The target is the ChsH2 C-terminal OB-fold domain-containing protein from bacteria.

Target sequence: MSAEFVSDLPSEVAPETSCPPIRSGIFTHSVSGENDEPSLLGGYCCACDSYHFPRSRYCRRCLGAVEEARIGGSGRIYSFTAVRTKPPFGLPQPYGVGFVDLTHSGLRVLGLIDPGSIDDCVIGDPVVLAVKPLGHDGTGQACLRPYFTLMKNDTKPAGSRA

Starting minibinder sequence: MPKTKIENARVVMVDGKPRLRFDLRDLDTDEVQTFEVDAELPFLFSEGEKPDEIYPDDVVRVEQ

The predicted pose of the binder on its target:
């Protein structure tokens, strides 16, 4: 794979105020004045009272309609590893990837884990979703990406230590 | 306790596209299955679904 034609021109144009999300409909991203609690977006089947990720149009169990729903952004690490090969898309080397059990929906999802926290991760650690600029998309455009950040280390919770 | 473990995660090029390839080890049986997902955004995979079913579009179980 060659990336030699990804634009490096200084006049890179980002959308209005921030870079676009890497993909629509997969996670929330903050707007001014809104609750800043990021969440993944998946599906919810009211008939089965069940969450799904990724969202499908119809529920596999009952074939009923599936509504878009917040499935959560807080959870605990179930399993994780480092990706040490050369990353595409401007991702850091190495970076974390793993499964997180989301508290709200009970779903276990694969996701990126904060590269600055890889050596500090422990199975069962609480994590929270962040949505921030990270790398670029396949066209070389800067983008927002969701990734999980550790909540266990004292460097994150401000002001409140028991 | 986890019943599965993600391991051996690496980026590979498949048909000119970067993919994240990883193994899921069943810790009760020691069986391993290998999967590929989009390296651009791997979030489109959920273990709650059976791993041997192909999710539309972005998830591929790697044969042998």
């Amino acid at each position: 794979m060659s990336a030699e034609f990804v634009s490096d021109l200084p006049s890179e144009v980002a959308p209005e105020t921030s870079c676009p999300p890497i993909r629509s409909g997969i996670f929330t991203h903050s707007v001014s004045g809104e609750n800043d609690e990021p969440s993944l977006l998946g599906g919810y089947c009211c008939a089965c009272d069940s969450y799904h990720f990724p969202r499908s149009r119809y529920c596999r169990r009952c074939l009923g309609a599936v509504e878009e729903a917040r499935i959560g952004g807080s959870g605990r690490i179930y399993s994780f590893t480092a990706v040490r090969t050369k990353p595409p898309f401007g991702l850091p080397q190495p970076y974390g990837v793993g499964f997180v059990d989301l508290t709200h929906s009970g779903l276990r999802v694969l996701g990126l884990i904060d590269p600055g926290s890889i050596d500090d991760c422990v199975i069962g650690d609480p994590v929270v979703l962040a949505v921030k600029p990270l790398g670029h998309d396949g066209t070389g455009q800067a983008c927002l990406r969701p990734y999980f950040t550790l909540m266990k280390n004292d460097t994150k919770p401000a002001g409140s230590r028991a | 306790m986890p019943k599965t473990k993600i391991e051996n995660a690496r980026v590979v090029m498949v048909d000119g596209k970067p993919r994240l390839r990883f193994d899921l080890r069943d810790l009760d049986t020691d069986e391993v299955q290998t999967f590929e997902v989009d390296a651009e955004l791997p979030f489109l995979f959920s273990e709650g679904e059976k791993p041997d079913e192909i999710y539309p579009d972005d998830v591929v179980r790697v044969e042998q």

Every structure and every effect on binding described here was computed, not measured.

## Variant 1: P42I/S46T/E47L

These substitutions lay in one binder loop. P42 had touched target L112, S46 had hydrogen-bonded to the backbone of target R108, and E47 had lain against target F99 while holding R108 through a salt bridge and a backbone hydrogen bond.

Predicted affinity rose, and the variant became the current lead, the basis for further substitutions. I42 reached target V97 and L110 as well as L112. T46 met target L107 and bonded to the F53 backbone, while L47 gave up the salt bridge, kept the backbone bond and added target Y78. Broader nonpolar contact probably helped, though no single substitution could be credited.

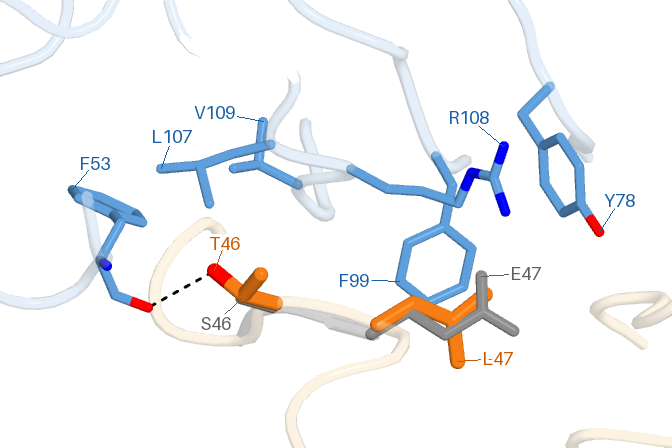
E47L and S46T near target F53, Y78, F99, L107 and R108, with old side chains gray, new ones orange and target residues blue. Here and below, any dashes link polar atoms that lie close in one sampled model; the discussion ignores those that don't recur across predictions.

## Variant 2: I6L

I6, in the binder's first strand, had contacted target S79, F80, T81 and F99, with a backbone hydrogen bond to S79.

The substitution was computed to be unfavorable and was dropped. L6 gained target V97 and G98 but lost S79, hydrogen bond included. Leucine branches farther from the backbone than isoleucine and may have seated the strand differently in this setting.

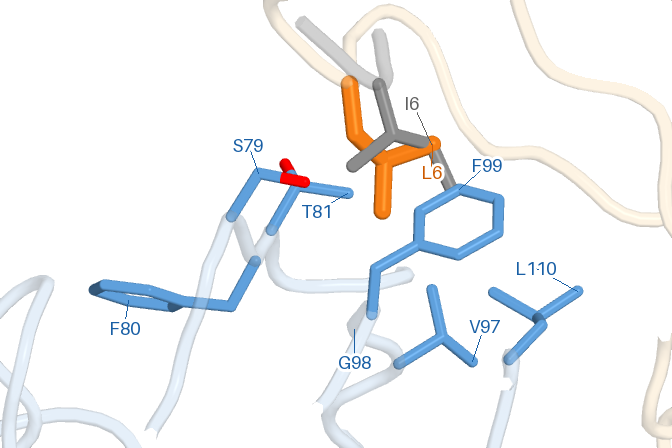
I6L beside target S79, F80, T81, V97, G98 and F99.

## Variant 3: A9V/R10N/F43L

Binder A9, in a loop, had grazed target T81, A82, V83 and V97, and R10, in the second strand, had grazed V83. Loop residue F43 had nestled among target L40, F53, G111, L112, L129, P146 and F148.

The variant ranked lower than the current lead. V9 touched target V83, N10 made no lasting contact, and L43 fell short of target L112, L129 and F148. The first strand also lost its backbone bonds from T4 and I6. Either that loosening or an underfilled hydrophobic pocket could have been responsible.

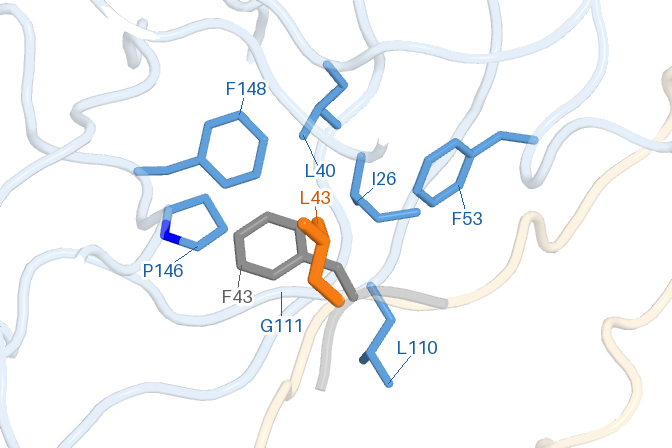
F43L among target L40, F53, G111, P146 and F148.

## Variant 4: F43H/T46P/P56G

Binder F43 had filled that pocket, T46 had engaged target L107 and the F53 backbone, and loop residue P56 had had no consistent partner.

Predicted affinity fell. H43 only brushed target L110, P46 scarcely reached target F53 and R108, and G56 stayed clear. Proline lacks a hydroxyl and a backbone NH and restricts loop shape, so it may have helped pull the neighboring histidine out of place.

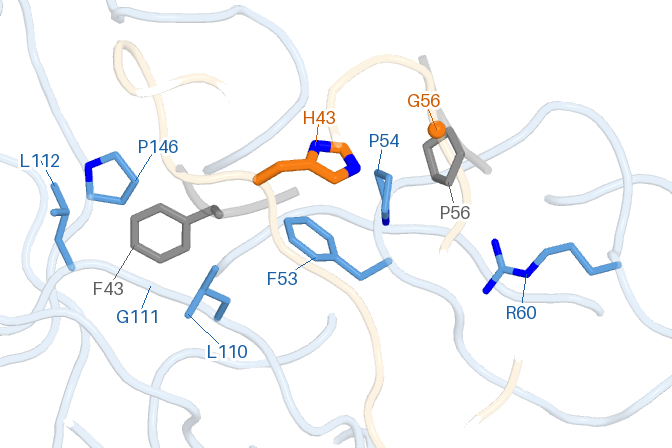
F43H and P56G with target F53, P54, R60, L110, G111 and P146.

## Variant 5: T4I/V11H/F43H

In the first two binder strands, T4 had made a backbone hydrogen bond to target Y78, and V11 had rested on target P88. F43 had occupied the hydrophobic pocket.

The combination was predicted to be neutral, and the current lead stayed. I4 made backbone bonds to target Y78 and S79, while H11 bonded to target T85 and Y95 and touched P87 and P88. This time H43 sat against target G111, P146 and F148 and bonded to the L112 backbone. Histidine could apparently fit there, although gains elsewhere may have masked a cost.

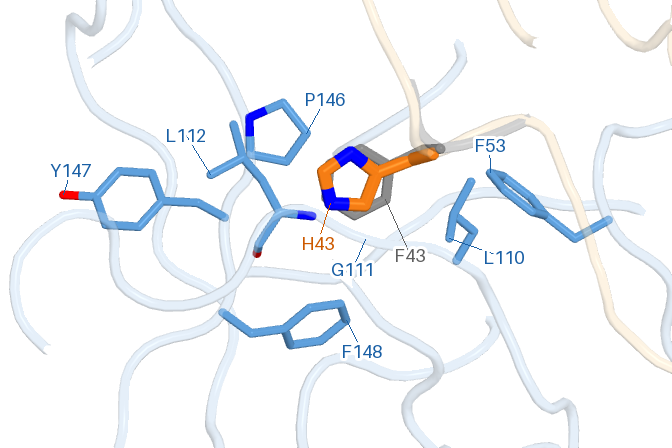
F43H among target G111, L112, P146 and F148.

## Variant 6: I6N/A9I/A39L

Binder I6 had lain along target S79 to T81 and F99. The loop alanines had made only glancing contacts, A9 around target V83 and A39 with target P88 and F89.

The set was predicted to be severely deleterious. No reliable placement on the target emerged, so new contacts could not be read. A polar residue on a nonpolar patch and crowding where the alanines had been were both plausible causes.

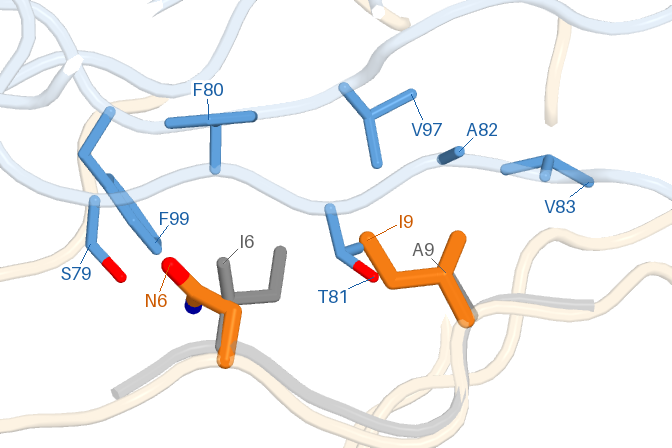
I6N and A9I, with the variant laid onto the earlier design's pose, near target T81, V83, V97 and F99.

## Variant 7: D38S/E40Q/L41S

Binder D38, in the fourth strand, had formed a salt bridge with target R23. In the following loop, E40 had touched target I22, F89 and D137 and hydrogen-bonded to G138 and R145, and L41 had contacted target R23, I26 and P146.

These substitutions were computed to be unfavorable. S38 hardly reached target R23, Q40 lost D137 and the G138 bond, and S41 touched only I22. Removing negative charge near the arginine, along with leucine's nonpolar surface, probably accounted for the decline.

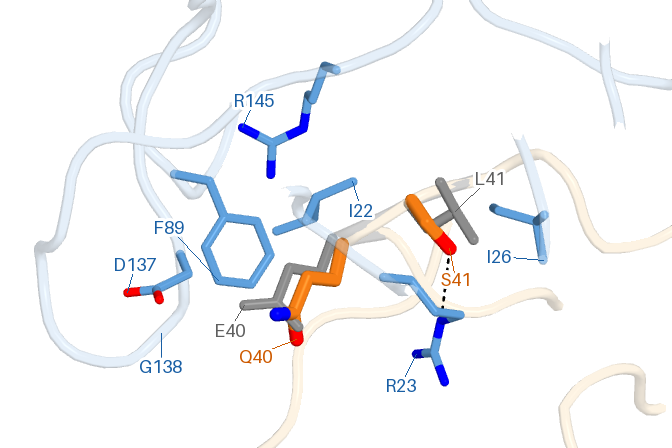
E40Q and L41S near target I22, R23, I26, F89, G138 and R145.

## Variant 8: P2G/T4V/F22Y

Near the binder's N-terminus, P2 had leaned on target Y78 and I123, and T4 had bonded to Y78. F22, in the third strand, had met target L110.

Predicted affinity fell sharply. G2 kept only a trace of contact, whereas V4 gained packing against target Y78 and Y22 still met L110. The binder shifted, and its F43 lost target L112 and L129. Losing the proline or placing a hydroxyl in nonpolar surroundings may have caused the movement.

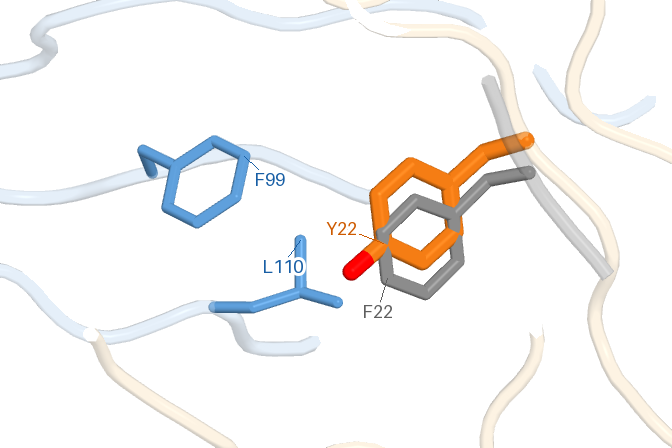
F22Y beside target F99 and L110.

## Variant 9: T4I/I6L/P56G

Binder T4 and I6 had tied the first strand to target Y78 and S79 through backbone bonds, with I6 also touching F80, T81 and F99. P56 had made no persistent contact.

The variant ranked higher and became the current lead. I4 added packing against target Y78, L6 kept the S79 bond and added V97, and G56 skimmed target P54. Binder G48 gained a backbone bond to target R108. Since I6L alone had been predicted to be harmful, context mattered: I4 may have steadied the strand enough to accommodate leucine.

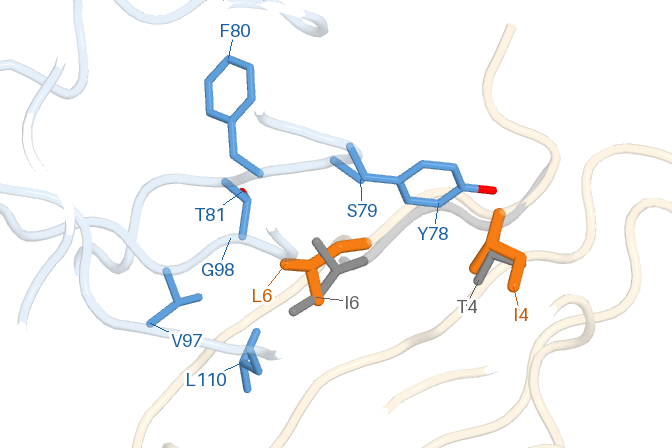
I6L and T4I along target Y78, S79, F80, T81 and V97.

## Variant 10: A9L/R10W/L47Y

Binder A9 had sat lightly near target V83, R10 had touched target T85, and L47 had contacted target F99 and R108, with a backbone bond to the latter.

The trio was predicted to be very harmful. L9 pressed against target T81, V83 and V97, but W10 found no stable partner and Y47 lost the backbone bond. Binder V11 and G48 also lost their backbone bonds to target T85 and R108. The bulkier side chains may have held the backbones apart.

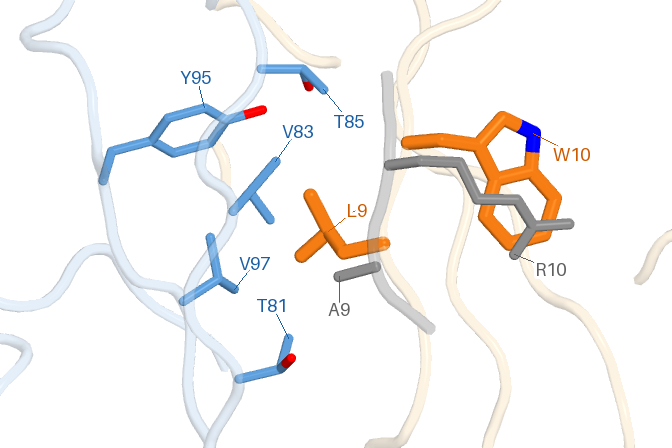
A9L and R10W near target T81, V83, T85 and V97.

## Variant 11: A9E

Here only binder A9 changed, a residue that had just skirted target T81, A82, V83 and V97.

Predicted affinity dropped steeply. E9 hydrogen-bonded to target T81 and touched V83, yet binder V11 lost its backbone bond to target T85 and L6 lost target F80. Burying a charge is costly, but the nonpolar replacements had also all appeared in lower-ranking variants, suggesting that space was the shared problem.

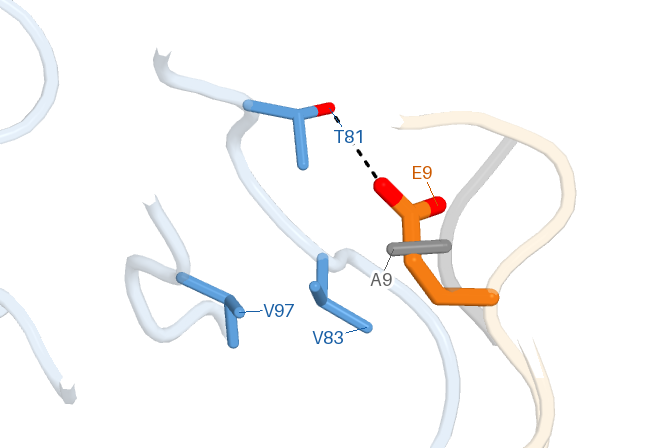
A9E beside target T81, V83 and V97.

## Variant 12: L44A

Binder L44, next to F43 in the loop, had rested against target I26 and F53.

The substitution was predicted to be beneficial and was carried into the current lead. A44 only grazed target F53 and P54, but its neighbors gained: binder D38 recovered its salt bridge to target R23, L41 regained target I26, and I42 reached target G111. The smaller side chain probably let the loop settle more closely.

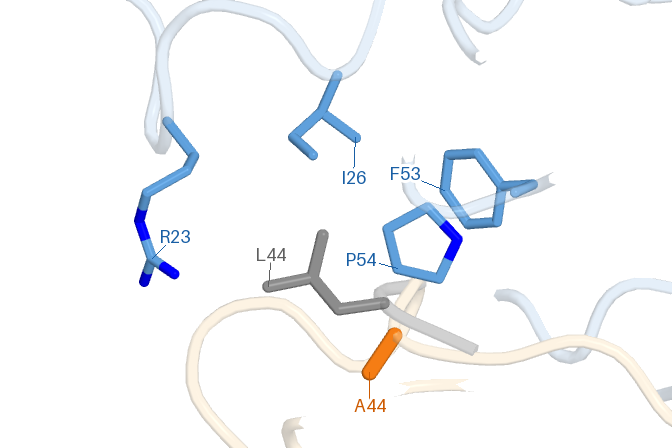
L44A near target R23, I26, F53 and P54.

## Variant 13: K5G/A9I/L20V

Binder K5, in the first strand, had brushed target S79, and A9 had lain close to target V83. L20, in the third strand, had covered target V83 and V97.

The variant ranked far lower. I9 contacted target T81, V83 and V97, while G5 and V20 had no lasting partners. The backbone bonds from binder L6 to target S79 and from V11 to T85 disappeared. This again fit crowding at position 9, though a flexible glycine and a shorter residue 20 could have contributed.

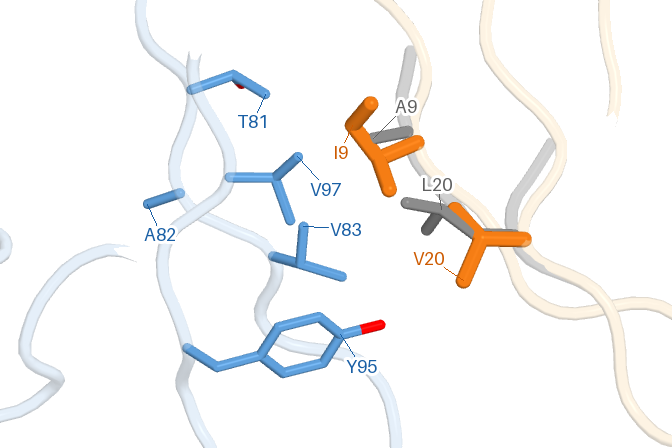
A9I and L20V near target T81, A82, V83 and V97.

## Variant 14: L6Q/D38E/E40I

Binder L6 had spanned target S79 to T81 and V97 to F99. D38 and E40 had both formed salt bridges with target R23, and E40 had also bonded to G138 and R145.

The changes were computed to be highly unfavorable. Q6 hydrogen-bonded to target S79 but lost F80, V97 and G98. E38 kept its salt bridge, whereas I40 lost both its own and the G138 bond. A polar residue at a nonpolar site, and the reverse, probably each carried a cost.

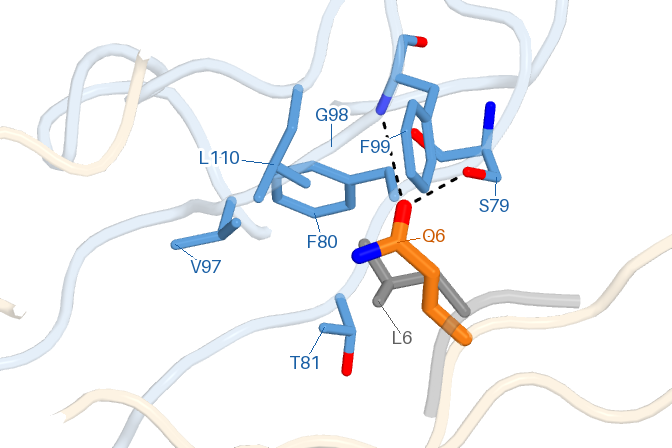
L6Q among target S79, F80, T81, V97, G98 and F99.

## Variant 15: L6H/E40V/L41I

Binder L6 had covered the same patch, E40 had linked target R23, G138 and R145, and L41 had touched target R23 and I26.

A large fall in predicted affinity followed. H6 lost target S79, F80 and G98, and V40 lost the salt bridge and the G138 bond. I41 kept leucine's partners and added target I22, making positions 6 and 40 the likelier causes.

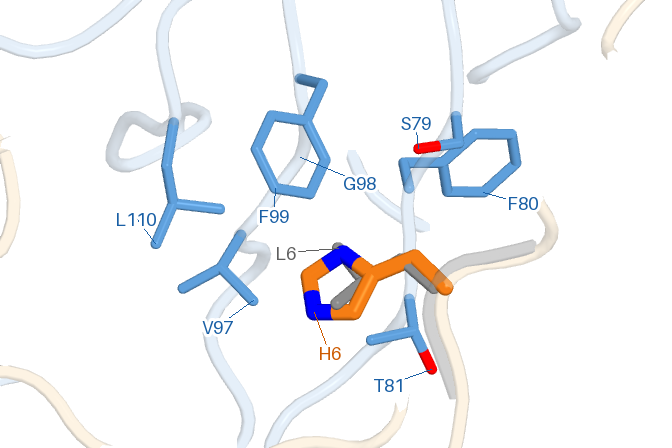
L6H among target S79, F80, T81, V97, G98 and F99.

## Variant 16: L24V/A39R/E40K

Binder L24, in the third strand, had touched target F99, A39 had skimmed target P88 and F89, and E40 had paired with target R23 while bonding to G138 and R145.

The set was predicted to be strongly deleterious. V24 nearly lost target F99, and although R39 packed against target P88, F89 and Y95 and bonded to Y95, K40 retained only F89. Binder D38 lost its salt bridge too. The added positive charges were probably unwelcome near target R23 and R145.

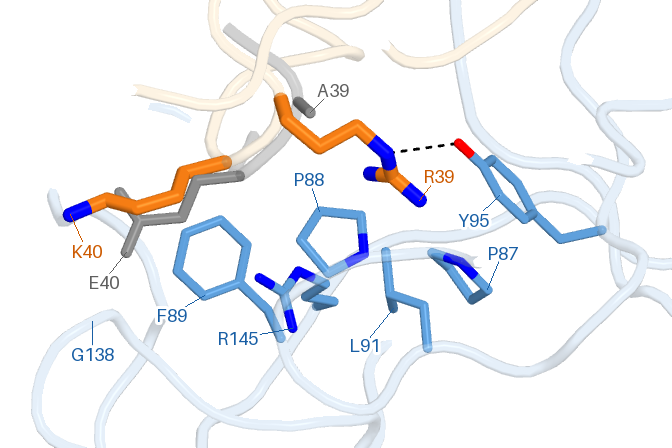
E40K and A39R near target P88, F89, Y95, G138 and R145.

## What this target wants

The best design was variant 12, carrying T4I/I6L/P42I/L44A/S46T/E47L/P56G. It ranked far higher than the starting design, with a confidently predicted interface.

Final sequence: MPKIKLENARVVMVDGKPRLRFDLRDLDTDEVQTFEVDAELIFAFTLGEKPDEIYGDDVVRVEQ

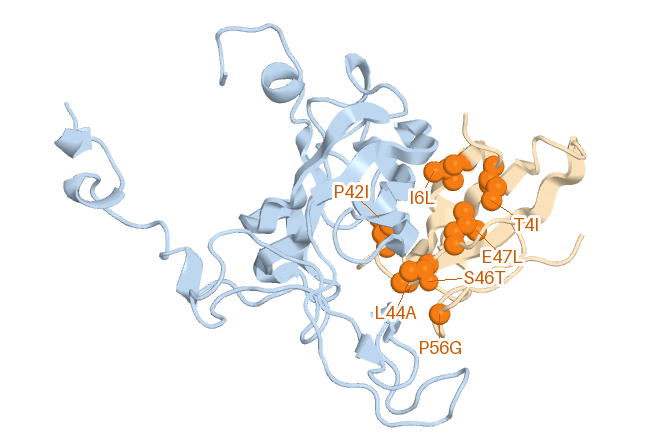
The whole final complex, with the target pale blue, the binder pale orange and side chains that differ from the start as orange spheres.

The predictions favored nonpolar side chains at binder positions 4 and 6, with backbone bonds to target Y78 and S79 intact. Leucine at 6 was favored only alongside other substitutions, and every polar replacement there came in a much lower-ranking variant. Binder P2, L20, F22 and L24 completed the nonpolar surface facing the target.

In the main binder loop, the predictions favored I42 against target L110 to L112, T46 bonded to the target F53 backbone, and L47 against target F99 and R108. Phenylalanine filled the pocket at 43 most fully, though histidine was tolerated in one combination. Acidic residues at 38 and 40 suited target R23, with a nonpolar residue at 41 against target I26.

Alanine was favored at binder positions 9 and 44. The predictions argued against enlarging position 9, removing or reversing the charge at 40, and adding side-chain contacts at the expense of backbone hydrogen bonds.